The starting design was a 91-residue minibinder set against a ribbon-helix-helix CopG domain-containing protein from Alphaproteobacteria.

Target: MIVVASDSEDEVKAPEAATTQRRVYALPTEMVERIVEYQQEKGFQSEVEAVRRLLDEALKSRDTPSKIINRFLARLEAHRVVAEAVKDVLVGHPMVEELKFQRDQVTAKITGTPQITISDSGTVSVDSPDWSWIPNSRSAPFGPGRLDDGDPPF

Starting binder: QSLIDYVYNLAVVVAQFFPDEDEYITFRIKEDGDLELRFNNGEPIKFKPGDDLDEFEEALVDYLRNMDDGDDDDSKLARNLIRAFEALKKQ

The predicted pose of the binder on its target:
């Protein structure tokens, strides 16, 4: 039994995890000019905010449909409400081409996919029997592979 | 705050007020960047990302009032959607 009581409980805070990191990049002058034009067009207070928006859009455009679906399911498990998961994952995502909202489910058309319907229970349905997605397999209540496209449950 | 974000949030909130599971609202982004909002199989409301928010809200209300013109099912849907829109504005 080792009780190492620190006499200095003055440090009650754990070290904060970094929420931002600083990087230095040299960019072509004409690219910087385009970034500043974007900043002015959108009315951002800072150039760095314009850069963050541009990079976020570009990085989201590289998402796979499976990644989007899995992120949505994770948020749905956390929120238990389809509408909140839609707000977190699908709204404003550059690869989402069409959203159809119903009371207890959402249907999404993502670039390169058929229509994908996800219910509040986490059931994923597609209207194309040849299309599938790669579930993350870790979440228990919404489990991977809850597709209702006519395939056997697996 | 962009009009696209407003319309997405509107669609999400409005869908929670639908009386039936079969009712839906569709938001589509066309290849040329133009946008469409549609209630069930109705005519789409077309708009552009740079349109004024207040003008969009007026067009939406006018659209819903025209839906409330003579058809029982369409009239009931239109009234429910107007209620949902007004509830959204109070938040």
């Amino acid at each position: 039994m080792i009780v190492v009581a620190s006499d200095s409980e003055d440090e009650v805070k754990a070290p904060e995890a970094a929420t931002t990191q600083r990087r230095v990049y040299a960019l072509p002058t004409e690219m910087v000019e385009r970034i500043v034009e974007y900043q002015q067009e959108k009315g951002f207070q800072s150039e760095v905010e314009a850069v963050r928006r541009l990079l976020d859009e570009a990085l989201k455009s590289r998402d796979t449909p499976s990644k989007i679906i899995n992120r949505f399911l994770a948020r749905l498990e956390a929120h238990r409400v389809v509408a909140e998961a839609v707000k977190d994952v699908l709204v404003g995502h550059p690869m989402v081409e069409e959203l159809k909202f119903q009371r207890d489910q959402v249907t999404a058309k993502i670039t390169g996919t058929p229509q994908i319907t996800i219910s509040d229970s986490g059931t994923v349905s597609v209207d194309s029997p040849d299309w599938s997605w790669i579930p993350n397999s870790r979440s228990a209540p919404f489990g991977p592979g809850r597709l209702d496209d006519g395939d056997p449950p697996f | 705050q962009s009009l696209i974000d407003y319309v997405y949030n509107l669609a999400v909130v409005v869908a929670q007020f639908f009386p039936d599971e079969d009712e839906y609202i569709t938001f589509r982004i066309k290849e040329d960047g133009d946008l469409e909002l549609r209630f069930n199989n109705g005519e789409p409301i077309k708009f552009k990302p740079g349109d004024d928010l207040d003008e969009f809200e007026e067009a939406l209300v006018d659209y819903l009032r025209n839906m409330d013109d003579g058809d029982d099912d369409d009239s009931k849907l239109a009234r429910n959607l107007i209620r949902a829109f007004e509830a959204l504005k109070k938040q």

The binder's first strand paired with the target's Glu97, Leu99 and Phe101 through backbone hydrogen bonds. Its first helix covered the target's Ala83, Val91 and Phe101, and the loop between helix and strand reached the target's Lys100, Gln102 and Arg103. All structures and outcomes here were computed, not measured. Each mutant carried replacements in the binder and was compared with the baseline, the best design up to that point.

## Mutant 1

Against the baseline, D20E, E21I and Y24N were predicted to make a far poorer binder. No reliable pose emerged. The binder's Tyr24 had rested on the target's Lys100 and Gln102, which a small, polar asparagine may cover poorly.

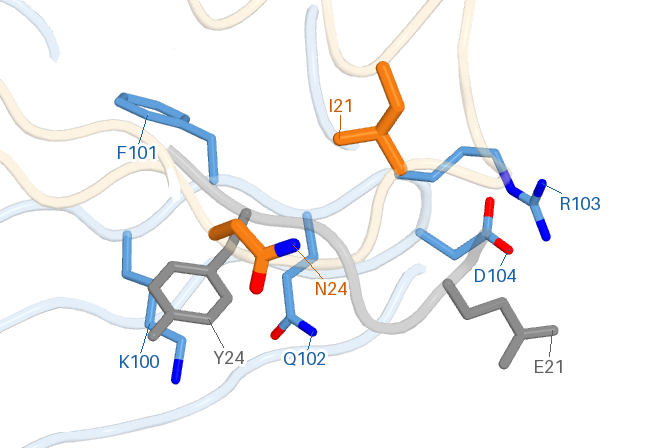
Y24N and E21I overlaid on the earlier pose near target Lys100 to Asp104, with old side chains gray, new ones orange and target residues blue. Each close-up shows one of several predicted models, with close polar atoms joined by dashes; the text goes by what most predictions agree on, which may be fewer bonds.

## Mutant 2

With P19Q, I25D and F27K, predicted affinity worsened sharply. The complex could not be modelled with confidence. Binder positions 25 and 27 had paired with the target's Phe101 and Leu99, and charges probably suited these hydrophobic neighbours badly.

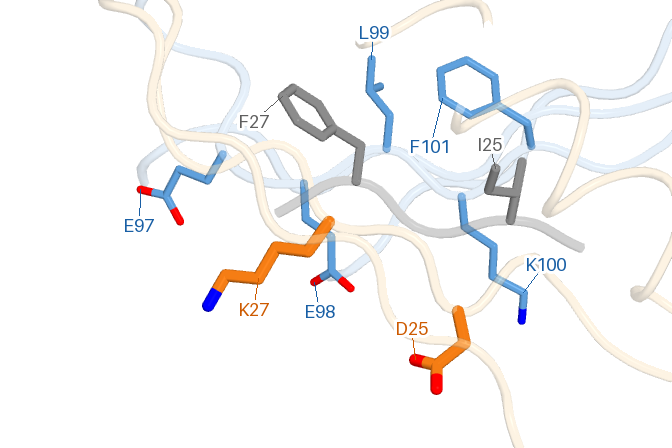
F27K and I25D overlaid on the earlier pose beside target Glu97 to Phe101.

## Mutant 3

F18Y with F27Y gave weaker modelled binding than the baseline. The binder's Phe18 had grazed the target's Phe101 and Arg103, while its Phe27 paired with target Leu99. Burying a hydroxyl can be costly, but the uncertain pose left the cause open.

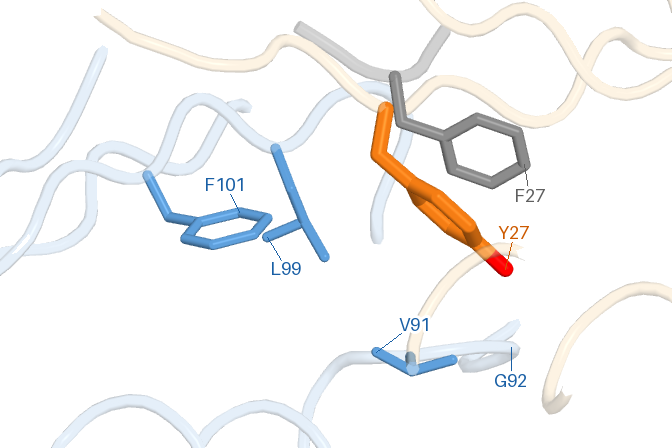
F27Y near target Val91, Leu99 and Phe101.

## Mutant 4

V13K, E23Y and I29S were predicted to leave a poorer binder. Its Tyr23 gained a backbone hydrogen bond to the target's Gln102 as its Glu21 lost one, and its Ser29 kept the strand pairing. The binder's Val12 and Ala15 left the target's Phe101, a plausible cost, although binder position 13 itself made no steady contact.

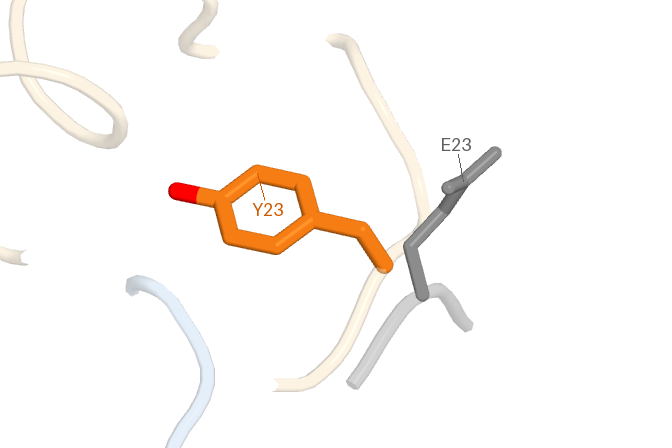
E23Y, with no target residue close enough to be drawn.

## Mutant 5

With D5E and E21P, predicted affinity improved, and this mutant became the baseline. The binder's longer Glu5 formed a salt bridge with the target's Lys87, where aspartate had made no steady contact. Its Pro21 kept the backbone bond to the target's Gln102 and added packing on target Arg103, perhaps also stiffening the loop. Either replacement could have helped.

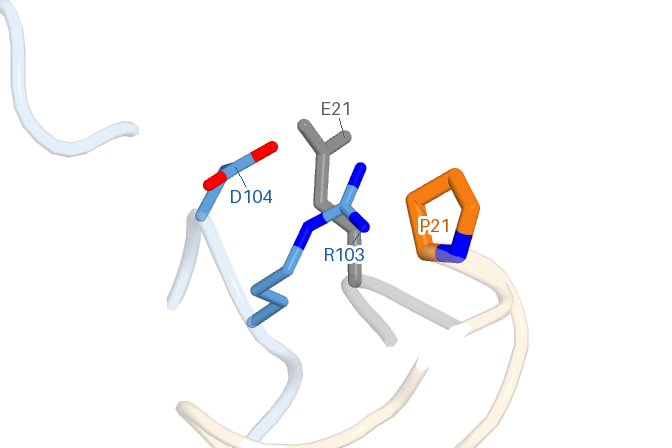
E21P beside target Arg103 and Asp104.

## Mutant 6

Modelled binding was much weaker with E23L, F27H and I29L. No dependable pose remained to show the binder's strand pairing with the target's Leu99 and Glu97. A polar histidine beside that leucine was one possible cause.

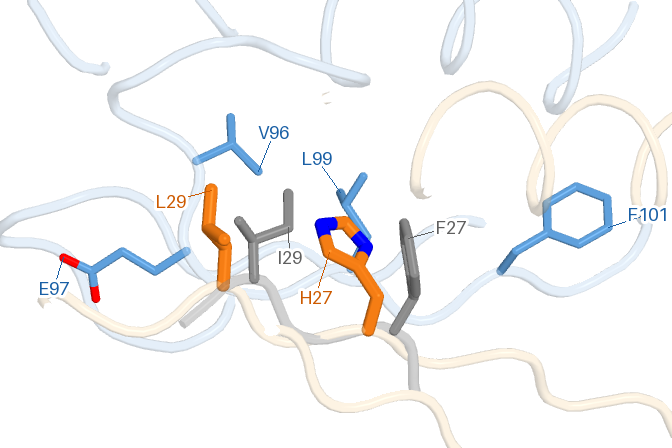
F27H and I29L near target Val96, Glu97, Leu99 and Phe101.

## Mutant 7

V12M, F27V and I29P were predicted to make a better binder, and all were carried forward. The binder's longer Met12 reached the target's Val86 as well as Ala83 and Phe101, while its Tyr8 lost contact with that valine. Binder Val27, a good strand former, kept its pairing and added packing on target Phe101.

Lacking an amide hydrogen, the binder's Pro29 packed on the target's Glu97 in place of the former backbone bond. Binder Arg28 also gained a salt bridge to target Glu98. The credit could not be divided.

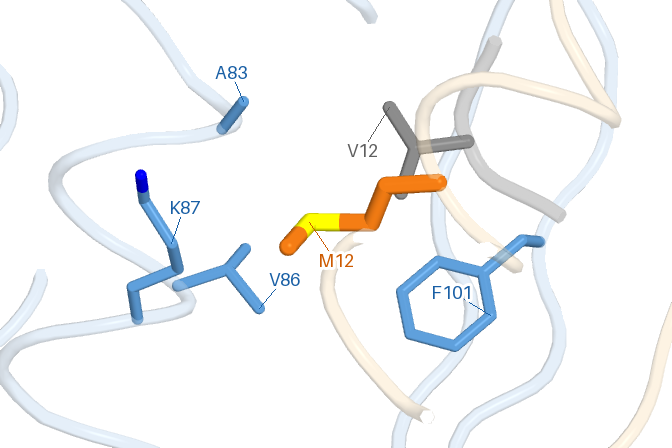
V12M among target Ala83, Val86, Lys87 and Phe101.

## Mutant 8

With A15S, P19M and T26A, predicted affinity was about the same, so the baseline stayed. All three positions kept their contacts, including the backbone bond from binder position 19 to the target's Arg103. A new salt bridge between binder Arg38 and target Glu98 brought no evident net gain.

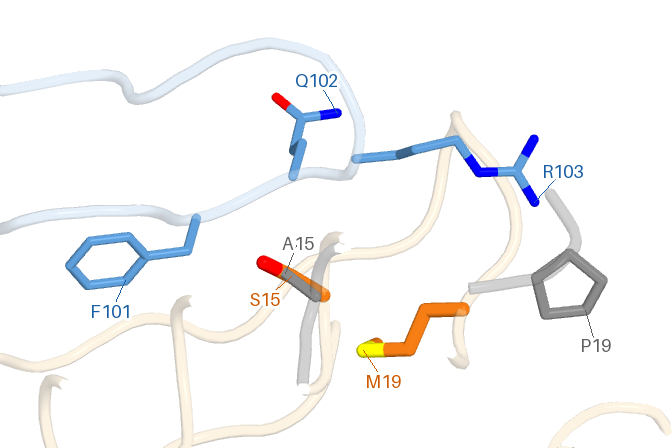
A15S and P19M near target Phe101, Gln102 and Arg103.

## Mutant 9

P19M, D20S and Y24F gave stronger modelled binding and became the new baseline. The binder's Met19 kept the bond to the target's Arg103, which its Ser20 now brushed. Its Phe24 lay on the target's Lys100 and Gln102, as tyrosine had. Such similar contacts did not explain the gain.

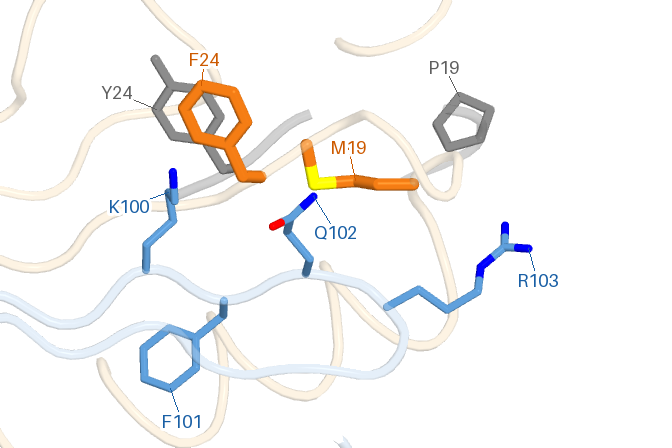
Y24F and P19M alongside target Lys100 to Arg103.

## Mutant 10

F24Q and V27H were predicted to leave a far poorer binder. The pose became unreliable. Both put polar groups where hydrophobic side chains had packed, against the target's Lys100 and Gln102 in one case and its Phe101 in the other.

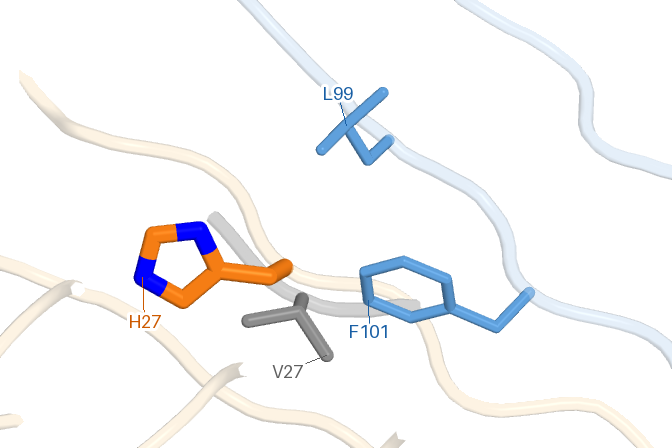
V27H beside target Leu99 and Phe101.

## Mutant 11

With E23D and F24Y, predicted affinity was roughly maintained, and the baseline stood. Binder position 23 stayed peripheral, and the restored tyrosine covered the target's Lys100 and Gln102. Either ring appeared to serve there.

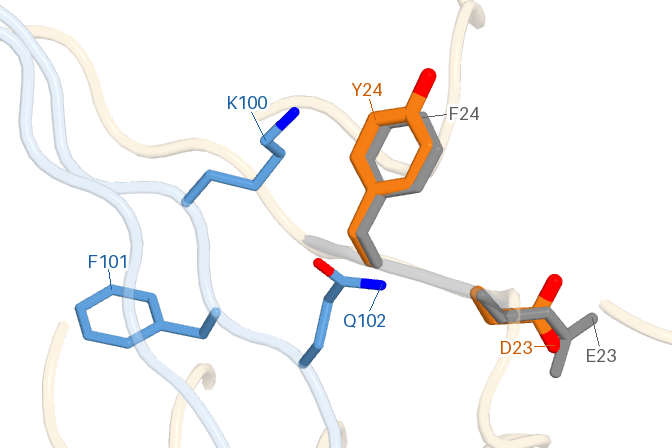
F24Y and E23D near target Lys100, Phe101 and Gln102.

## Mutant 12

Modelled binding was far weaker with M12L, D22P and R28F. The binder's branched Leu12 touched only the target's Ala83, losing Val86 and Phe101. Its Phe28 still packed on the target's Glu98 but could not form a salt bridge, and its Pro21 lost both contacts. New packing between binder Thr26 and target Lys100 apparently did not compensate.

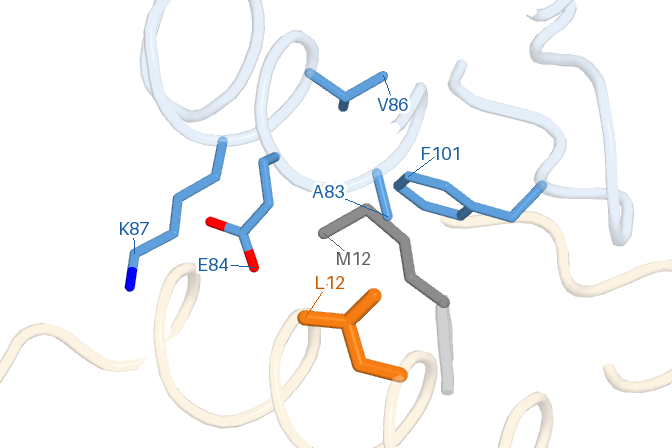
M12L near target Ala83, Val86 and Phe101.

## Mutant 13

A11R and T26L were predicted to make a much poorer binder. Its Arg11 added a hydrogen bond to the backbone of target Gln102, and its Leu26 reached target Lys100. However, binder Tyr8 lost target Leu99, and binder Met12 lost target Val86 and Phe101. The bulky arginine may have wedged the helix away.

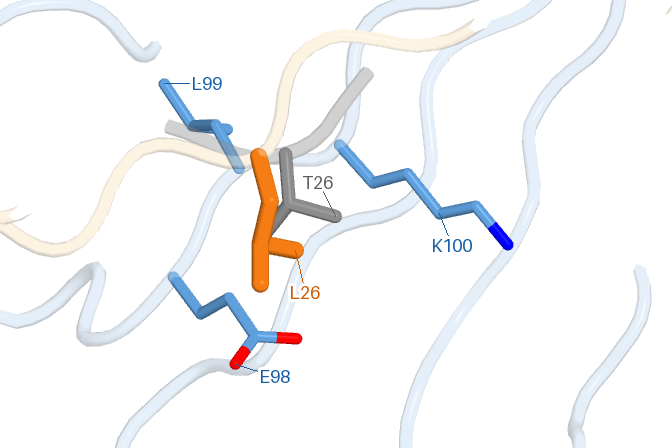
T26L beside target Glu98, Leu99 and Lys100.

## Mutant 14

With A15G and D22G, predicted affinity barely changed, and neither was kept. The binder's Gly15 traded packing on the target's Phe101 and Gln102 for a backbone bond to Arg103. Binder Ile25 gained packing on target Phe101 as binder Val27 lost it, and binder Pro21 lost its contacts. These changes may have cancelled out.

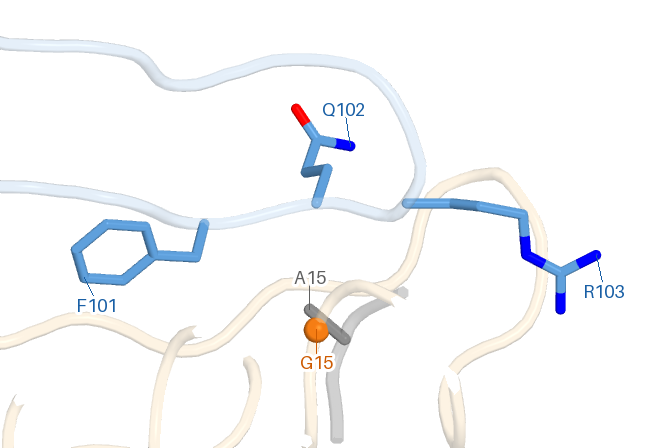
A15G near target Phe101, Gln102 and Arg103.

## Mutant 15

A15S, E23D and E55T gave modelled binding about equivalent to the baseline, which was retained. The binder's small Ser15 fitted against the target's Phe101 and Gln102 as alanine had. Its position 23 stayed marginal, and its position 55 made no steady contact.

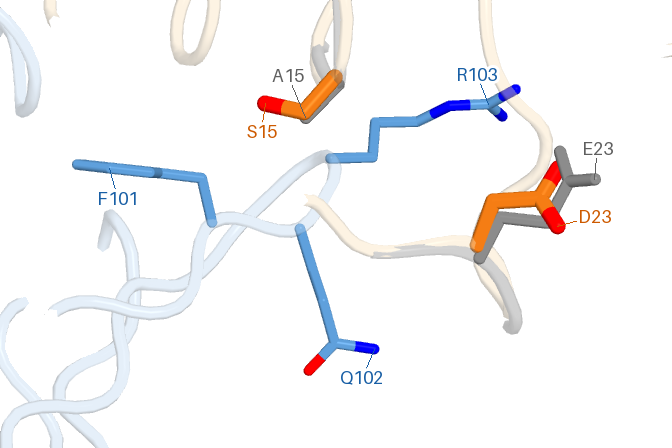
A15S and E23D near target Phe101, Gln102 and Arg103.

## Mutant 16

S20R, F24W and V27Y were predicted to leave a far poorer binder. Its Arg20 made no steady contact, while the larger rings kept the old contacts, with Tyr27 adding packing on target Leu99. Binder Tyr8 shifted from that leucine toward the target's Ala83, Val86 and Lys87. Binder Met12 lost target Val86, and binder Ala15 lost target Phe101, suggesting that added bulk displaced the helix.

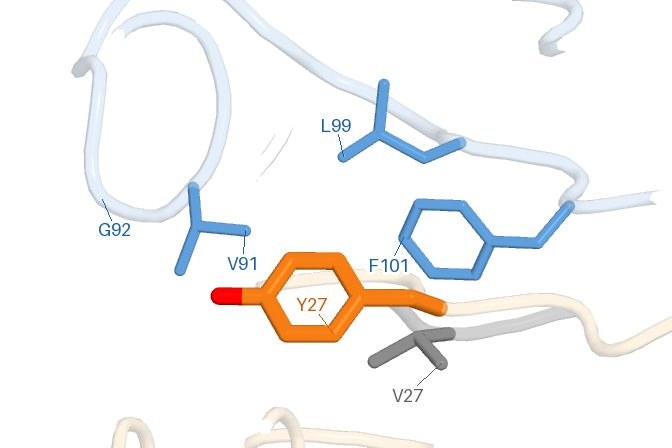
V27Y near target Val91, Leu99 and Phe101.

## Mutant 17

With Y8F, M12S and E23Y, predicted affinity worsened. The binder's Phe8 kept tyrosine's contacts, its Tyr23 remained peripheral, and its Glu5 gained packing on target Val91. Its short Ser12 no longer reached the target's Val86, a possible source of the loss.

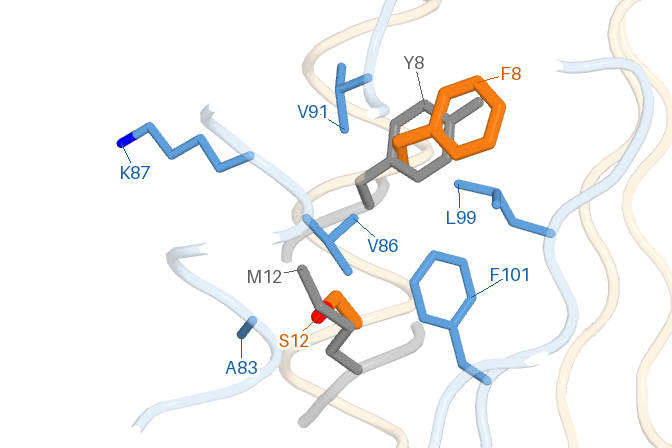
M12S and Y8F near target Ala83, Val86, Val91, Leu99 and Phe101.

## Mutant 18

Q16E, E23D and I25V gave essentially equivalent modelled binding and were not kept. The binder's Glu16 gained a backbone bond to the target's Arg103, and its Asp23 stayed marginal. Its Val25 preserved the pairing with target Phe101, although its Val27 stopped packing on that ring.

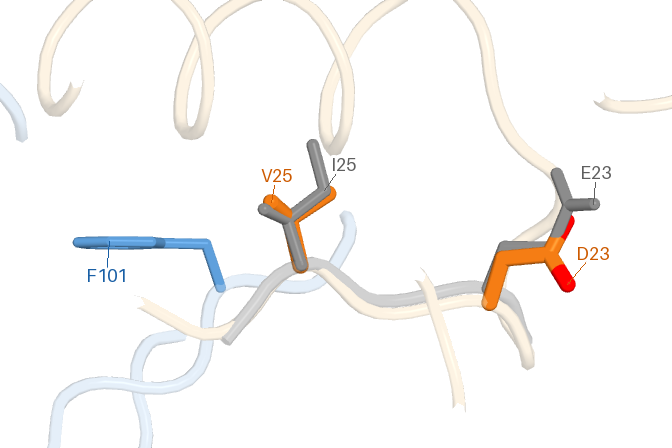
I25V and E23D with target Phe101.

## The final design

Mutant 9 was the best overall, with a confidently modelled interface and far stronger predicted binding than the start. It carried D5E, V12M, P19M, D20S, E21P, Y24F, F27V and I29P.

Final binder: QSLIEYVYNLAMVVAQFFMSPDEFITVRPKEDGDLELRFNNGEPIKFKPGDDLDEFEEALVDYLRNMDDGDDDDSKLARNLIRAFEALKKQ

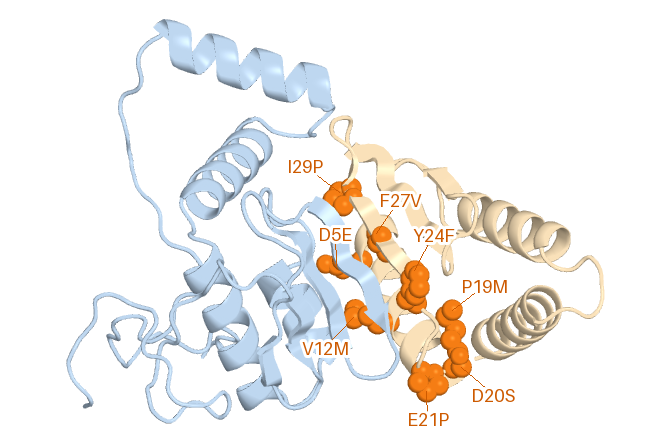
The final complex, with the target pale blue, the binder pale orange and side chains differing from the start as orange spheres.

## What the target wants

The predictions favored a binder strand paired with the target's Leu99 and Phe101, and a helix covering the hydrophobic patch around them. Since replacements always came in groups, preferences at single positions remain inferences.

On the binder's helix, the favored pattern was an aromatic ring at 8, small residues at 11 and 15, and methionine at 12 spanning the target's Ala83, Val86 and Phe101. In its loop, the predictions favored backbone bonds from 19 and 21 to the target's Arg103 and Gln102, with proline at 21 and phenylalanine or tyrosine at 24. On its strand, they favored isoleucine or valine at 25, valine at 27 and arginine at 28 facing the target's Glu98, with proline accepted at 29.

Features to avoid, judging from the poorer predictions, were charged or polar groups at binder positions 25 and 27, non-aromatic polar residues at 24, and extra bulk at 11, 24 or 27. Added contacts did not rescue mutants whose helix lost its packing on the target's Phe101.